Researcher: The target is the CRISPR-associated endoribonuclease Cas2 from Candidatus Saccharibacteria, and the site spans a helix and nearby strands and loops.

Target sequence: MRMIIFFDLPMTNANERKTYATFRKRLTQEGFVMMQQSVYTKLVLNSTNEKSTHDRIKKIIPENGIVQLLTVTENQFASMEYLAGKYDELSIQNTDRTVIL

Starting nanobody: QVQLQESGGGLVQAGGSLRLSCTTSGFISNIFAMSWFRQAPGEEREFVGAIRTRSGRTDYADSVKGRFTISRDNAKNTFYLQMNSLKTEDTAVYYCAAVIDNPADVSMDYFDYYWGQGTQVTVSS

A model of the two together, with the target as the first chain:
């Protein structure tokens, strides 16, 4: 199974920017990796691992903004069609080294 | 490599309007936000506003909220700062920036910024 998180958090002041960074850091500590800006994914082995990850993510949701979670099968995730660009090729070529994952 | 070009700066009377443009060159498919900052002489750079590339969400500093508007034209790879009801306190060098979230960064220094050269805005009384 693959968990996918989409988020759009406010960042108008230093506290909101810190909240964003704390949330993103907690996602990476949970084993999430960036698929594209503000979109993170994690491979989970079974429904128990998904449930426990889900419960931990719920505890860290900021009060303001939008956070969405979608869980898909590995076959569904592997079927993802790149209609424009390809993440590794485009992102690596696009910027100074700081965009490249 | 991302390159940013600001334009539209100049001299304007208080109460007037100006529209700044920021045109991006090179390939930019994975940027978190495009933003505007300003710096008055002897001061630090101050956040003015930003637009999120995925969602289009806009955020503004309290000092400019209701007077300044950010928009974009994806077909031209350009984003704009419309400045209305200008005050002498808005006098500064205005910078556009491409903002990148670096997920490999383990510090609380969360964003990398790629800056333009800046454009001067002078508001006279």
């Amino acid at each position: 199974m693959r968990m996918i998180i989409f988020f759009d958090l406010p960042m108008t002041n230093a506290n909101e920017r810190k909240t964003y960074a704390t949330f993103r850091k907690r996602l990476t500590q949970e084993g999430f990796v960036m698929m594209q800006q503000s979109v993170y994914t994690k491979l989970v082995l079974n429904s128990t691992n998904e449930k426990s990850t889900h419960d931990r993510i719920k505890k860290i949701i900021p009060e303001n903004g939008i956070v969405q979670l979608l869980t898909v099968t590995e076959n569904q995730f592997a079927s993802m069609e790149y209609l424009a660009g390809k993440y590794d090729e485009l992102s690596i070529q696009n910027t100074d080294r700081t965009v490249i994952l | 490599q991302v390159q940013l070009q600001e334009s539209g700066g100049g001299l304007v009377q208080a109460g007037g309007s100006l529209r700044l443009s920021c045109t991006t060159s090179g390939f930019i498919s994975n940027i978190f936000a495009m933003s505007w900052f300003r710096q008055a002489p002897g001061e630090e750079r101050e956040f003015v506003g930003a637009i999120r590339t995925r969602s289009g969400r806009t955020d503004y500093a309290d000092s400019v909220k209701g007077r300044f508007t950010i928009s974009r034209d994806n077909a031209k790879n350009t984003f704009y700062l419309q400045m209305n009801s200008l005050k002498t306190e808005d006098t500064a060098v205005y910078y556009c920036a491409a903002v990148i979230d670096n997920p490999a960064d383990v510090s609380m220094d969360y964003f990398d910024y790629y800056w333009g050269q800046g454009t001067q805005v002078t508001v006279s009384s």

Modeller: All structures and binding effects here are calculated and would need testing at the bench. Numbering runs sequentially along each chain, without an antibody scheme.

Researcher: What does N30H+Y110W do to the nanobody?

Modeller: N30 in CDR1 hydrogen-bonds to the backbone of target Q37, and Y110 in CDR3 rests on target A21. Computed binding goes down. No reliable pose emerges, so the cause is unclear.

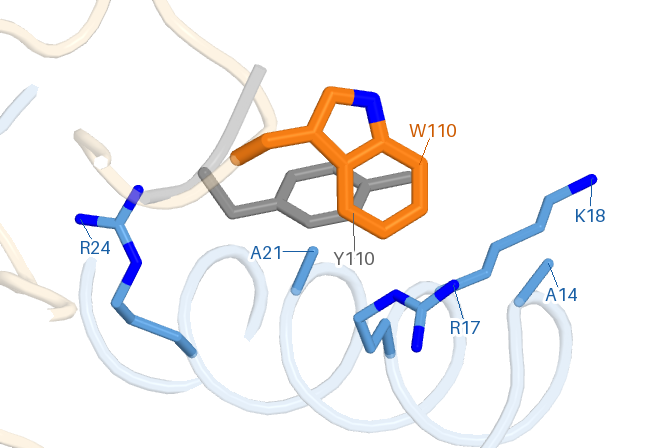
Y110W, with the old side chain gray, the new one orange, and target residues including R17, A21 and R24 blue. Only one of the repeated predictions is pictured each time, with dashes for its possible hydrogen bonds; the discussion ignores those that don't recur across predictions.

Researcher: And R52L+R54A+Y110R?

Modeller: In CDR2, R52 forms a salt bridge with target D8 and contacts target L9 and M11, while R54 hydrogen-bonds to target F7's backbone. Y110 meets target A21. The design ranks worse, with an uncertain pose. Leucine cannot form that salt bridge, which may contribute.

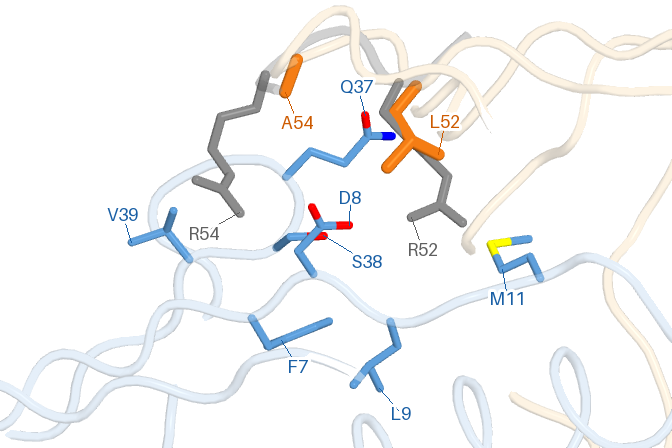
R52L+R54A with target F7, D8, L9 and M11.

Researcher: What about F32M+T53W?

Modeller: F32 in CDR1 lies against target M11, Y20 and Q37; T53 in CDR2 has no stable partner. Computed binding goes up, making this the parent for further mutations. M32 keeps target M11 and Y20, W53 stays unengaged, and the pose shifts, with binder R57 gaining a salt bridge to target D8. Flexible methionine may fit this hydrophobic patch better, though neither mutation is isolated.

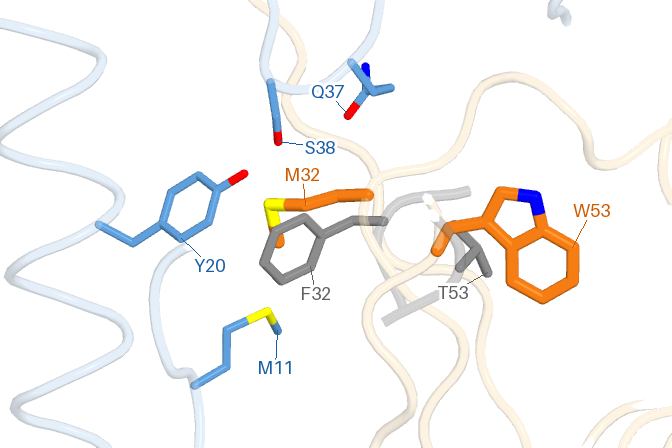
F32M+T53W with target M11, Y20 and Q37.

Researcher: How does N30V+D112E fare?

Modeller: N30 touches target Q36 and hydrogen-bonds to target Q37's backbone, while D112 in CDR3 pairs with target R97. It ranks far worse and cannot be placed reliably. Valine lacks the hydrogen-bonding amide, and the longer glutamate might misalign the salt bridge.

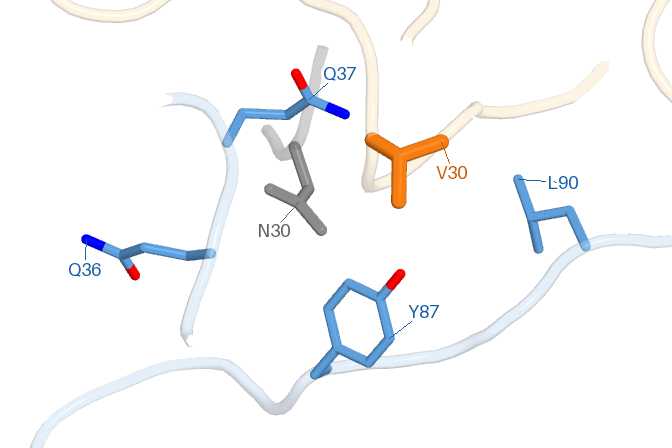
N30V with target Q36 and Q37.

Researcher: And I28T+M32R+W53T?

Modeller: I28 in CDR1 and W53 lack steady contacts, whereas M32 sits on target M11 and Y20. The design is far inferior by the score, and its pose is unresolved. Putting a charge on that hydrophobic patch is a plausible cause.

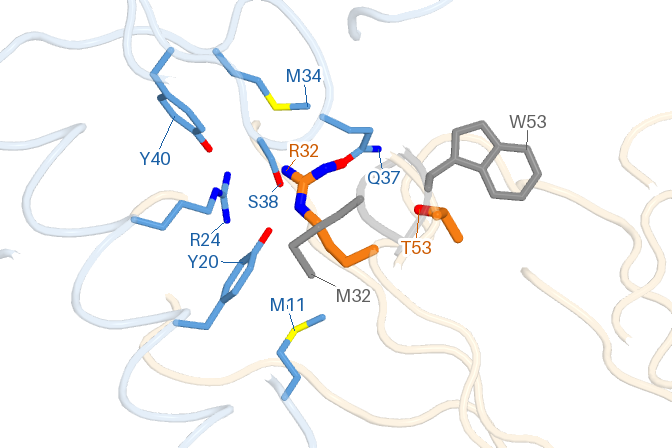
M32R+W53T with target M11, Y20 and R24.

Researcher: What happens with I31T+V99L+Y110M?

Modeller: I31 in CDR1 grazes target Q37, V99 in CDR3 touches target M11, and Y110's backbone hydrogen-bonds to target R24. This ranks better and becomes the parent. In a shifted pose, T31's backbone bonds to target Q37, while binder N30 and D101 lose their bonds to it. L99 reaches target R17 as well as M11, and M110 has no steady partner. Leucine's extra reach may help, but the credit cannot be divided.

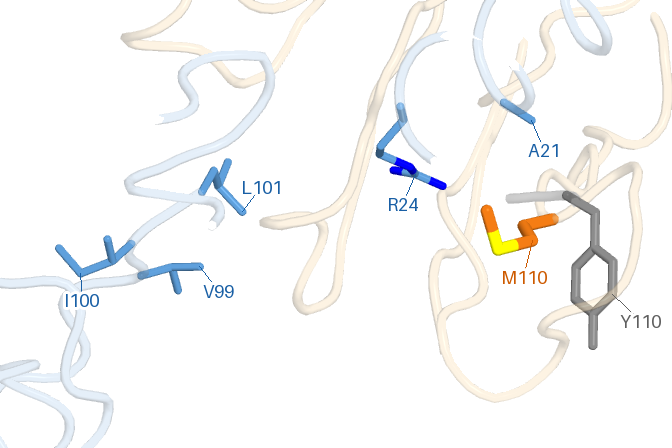
Y110M with target A21 and R24.

Researcher: What about R54W+D59P?

Modeller: R54 now lies against target Q37 and bonds to its backbone; D59 in CDR2 touches target T12. Computed binding goes down sharply, leaving no trustworthy pose. Tryptophan may be too bulky, or proline may distort the backbone.

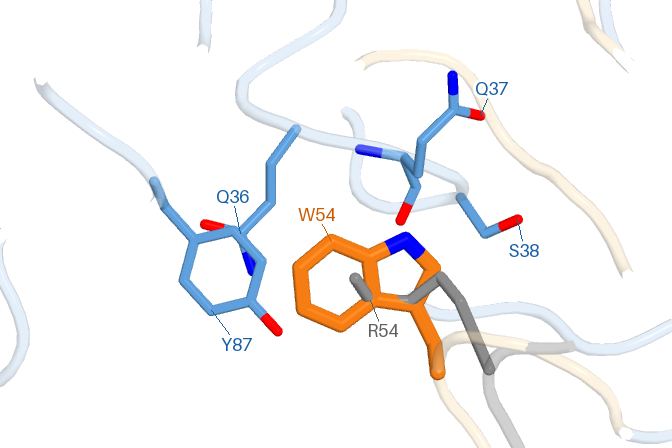
R54W with target Q36, Q37 and Y87.

Researcher: And I28L+R52Y+W53V?

Modeller: Of these, only R52 holds the target, pairing with its D8 and resting on its L9 and P10. The combination is predicted to be very harmful. Its geometry is uncertain, but losing the charge pair is a likely reason.

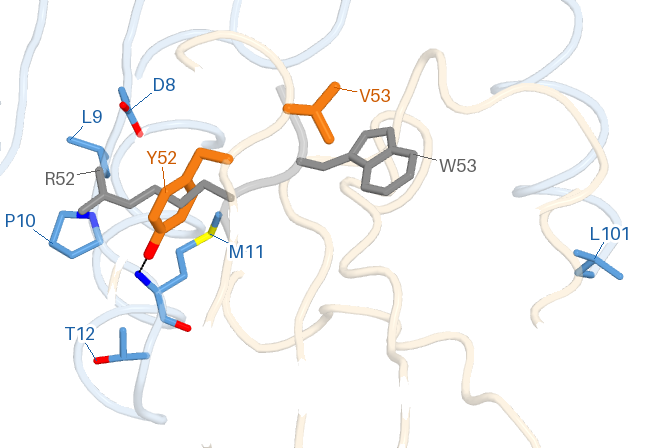
R52Y+W53V with target D8, L9 and P10.

Researcher: How does R54F+Y113R compare?

Modeller: R54 bonds to target Q37, and Y113 in CDR3 brushes target M11 and R17. It ranks worse. F54 only skims target Q36 and V39, while R113 sits near the positive target R17, suggesting repulsion alongside poorer packing.

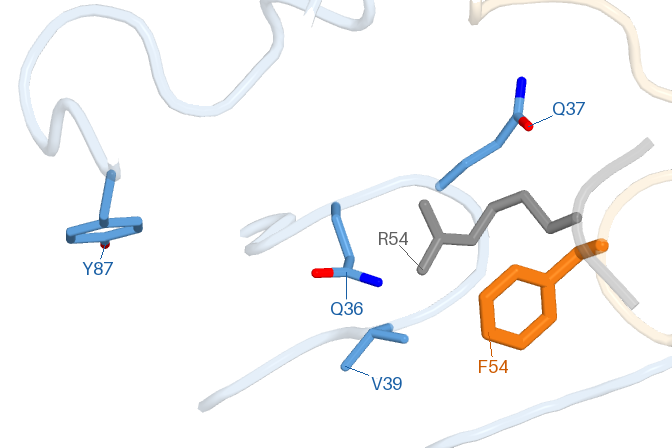
R54F with target Q36, Q37 and V39.

Researcher: What does R54K+L99I do?

Modeller: R54 engages target Q37, and L99 covers target M11 and R17. Computed binding goes down steeply, with no dependable pose to explain it. Charge and hydrophobicity are preserved, so side-chain shape may matter.

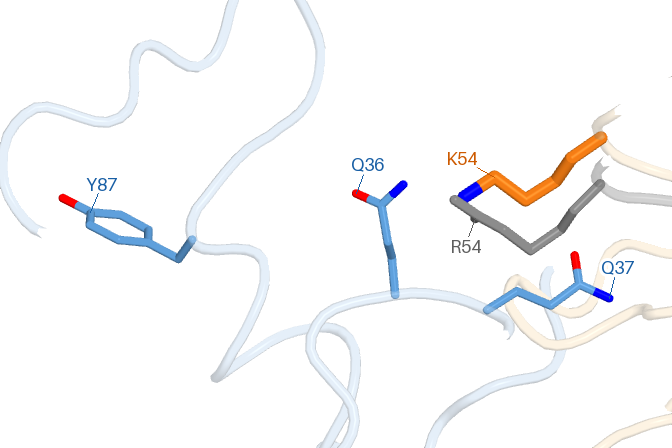
R54K with target Q36, Q37 and Y87.

Researcher: And I28M+F111Y?

Modeller: I28 has no regular partner; F111 in CDR3 leans on target R17 and Y20. The design ranks far worse, and its placement is unclear. The added hydroxyl might be costly to bury.

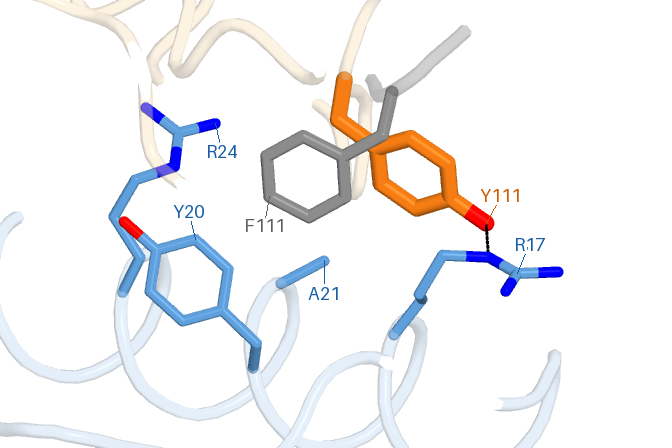
F111Y with target R17, Y20 and R24.

Researcher: What about A33Q+D105V+V106L?

Modeller: A33 in CDR1 just reaches target M11, while D105 and V106 in CDR3 make no lasting contact. This is superior by the score and becomes the parent. The pose shifts: Q33 lies against target M11 and hydrogen-bonds to its backbone, and L106 covers target K25 and T28. The backbones of binder V105 and N102 bond to target R24, while binder M108 and M110 gain target R17 and Y20, respectively. Broader coverage of the helix and loop probably explains the joint gain.

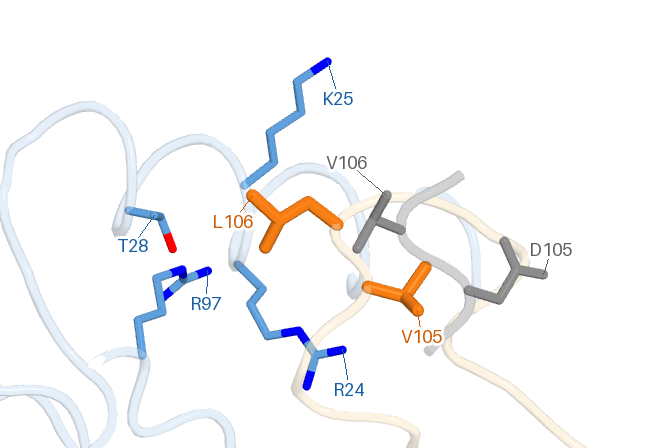
V106L+D105V with target R24, K25 and T28, the old binder overlaid on the new pose.

Researcher: How does R52Y+P103V+M110S fare?

Modeller: R52 pairs with target D8, P103 in CDR3 touches target M34, and M110 spans target Y20, A21 and R24. It is far inferior by the score, without a credible pose. Losing both the salt bridge and hydrophobic packing could explain that.

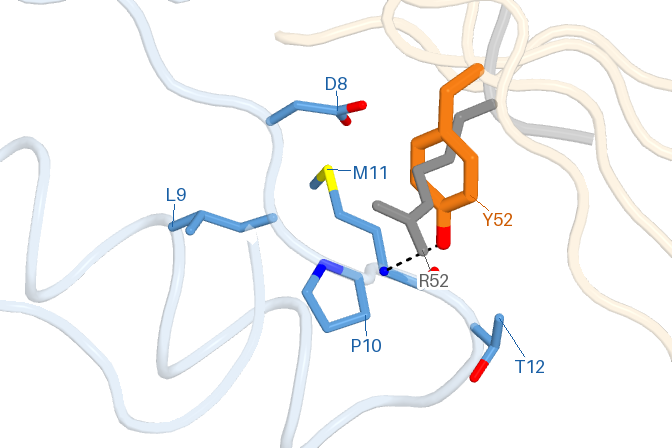
R52Y with target D8, L9 and P10.

Researcher: And M34I+M108D?

Modeller: Binder M34 in CDR1 has no steady contact, and M108 in CDR3 lies along target R17 and K18. Computed binding goes down. I34 remains unengaged, D108 only grazes target A21 and K25, and the shifted pose loses the backbone bonds to target R24 and the packing on target M34. Despite their positive charge, target R17 and K18 may favor a nonpolar partner along their carbon chains.

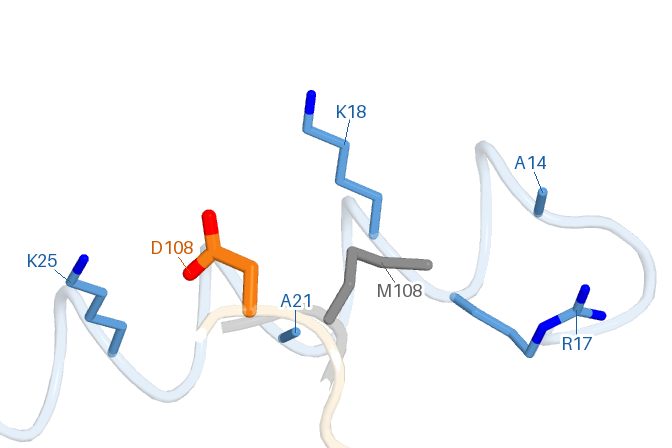
M108D with target R17, K18, A21 and K25.

Researcher: What happens with I28T+R54I+I100V?

Modeller: I28 and CDR3's I100 lack stable contacts, while R54 bonds to target Q37. The set is predicted to be harmless, ranking about level, and the parent stays. I54 still touches target Q37, and binder S29 gains a backbone bond to it, perhaps compensating for arginine's lost bond.

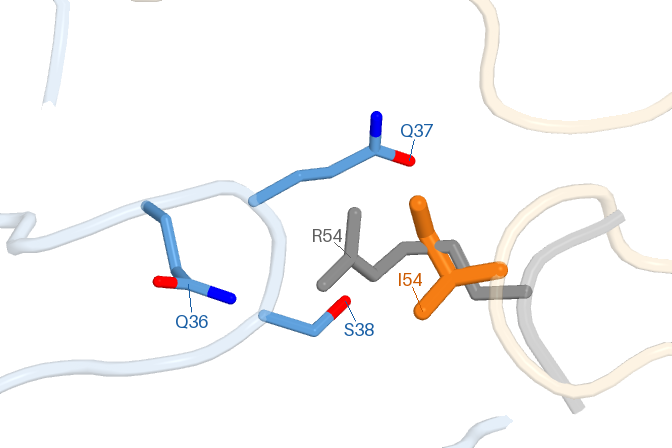
R54I with target Q36, Q37 and S38.

Researcher: What about P103Q+A104R+M110W?

Modeller: P103 meets target M34, neighboring A104 has no steady partner, and M110 covers target Y20, A21 and R24. The design ranks worse. Q103 brushes target R97, R104 stays unengaged, and W110 trades target Y20 for K25. The pose moves and the backbone bonds to target R24 disappear, possibly because added bulk or the loss of proline reshapes CDR3.

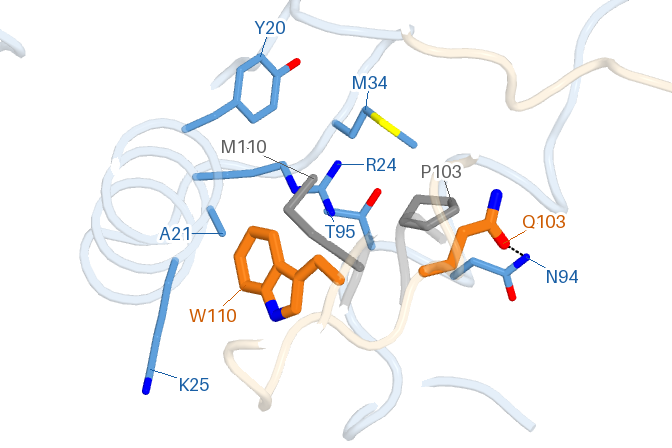
M110W+P103Q with target Y20, R24, K25 and M34.

Researcher: And L99V+L106V+M110Y?

Modeller: L99 contacts target M11 and R17, L106 target K25 and T28, and M110 target Y20, A21 and R24. Restoring these starting residues is predicted to be very harmful. V99 and V106 merely skim target M11 and R24, and Y110 has no stable contact. In the shifted pose, binder D101 gains contacts, but T31 and Q33 lose their hydrogen bonds. The valines may be too short to seat the loop.

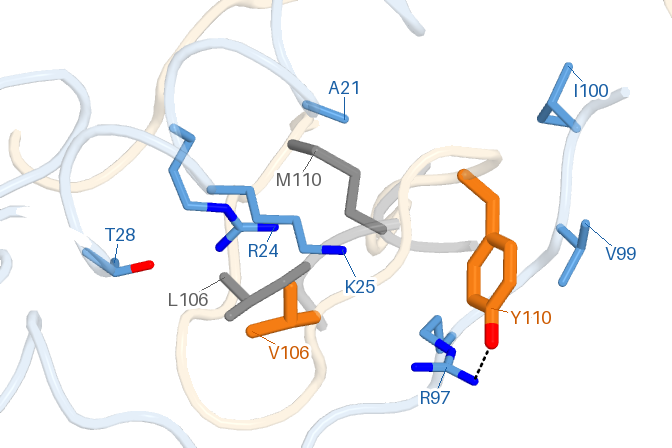
M110Y+L106V with target A21, R24, K25 and T28.

Researcher: Which design ranks best overall?

Modeller: The one carrying I31T+F32M+A33Q+T53W+V99L+D105V+V106L+Y110M. It ranks far better than the start, with moderate confidence in its predicted interface.

Its sequence: QVQLQESGGGLVQAGGSLRLSCTTSGFISNTMQMSWFRQAPGEEREFVGAIRWRSGRTDYADSVKGRFTISRDNAKNTFYLQMNSLKTEDTAVYYCAALIDNPAVLSMDMFDYYWGQGTQVTVSS

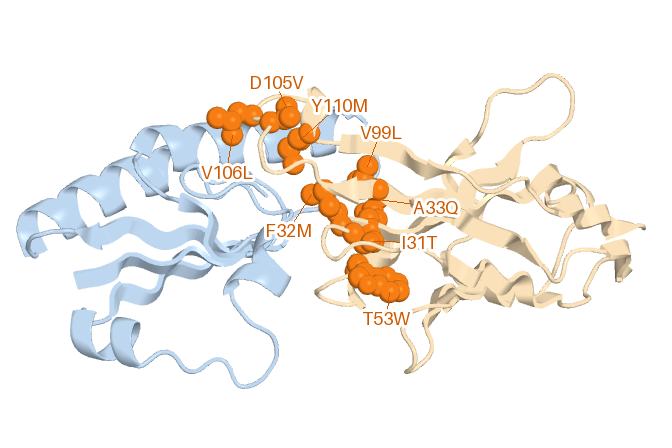
The whole final complex, target pale blue and binder pale orange, with side chains that differ from the start as orange spheres.

Researcher: What does this target want from a binder?

Modeller: The predictions favor nonpolar side chains over target M11 and the helix from R17 to T28: binder M32, L99, L106, M108, M110 and F111, with P103 on target M34. Around them, they favor binder R52 and D101 forming salt bridges with target D8 and R24, Q33's amide reaching target M11's backbone, and binder backbone bonds to target Q37 and R24. Binder position 54 accepts arginine or, in one combination, isoleucine.

They argue against replacing binder R52, adding charge at 32 or 108, placing arginine near target R17, shortening the leucines, or using an aromatic at 110 or tyrosine at 111. Because the mutations come in groups, each single-position preference remains an inference.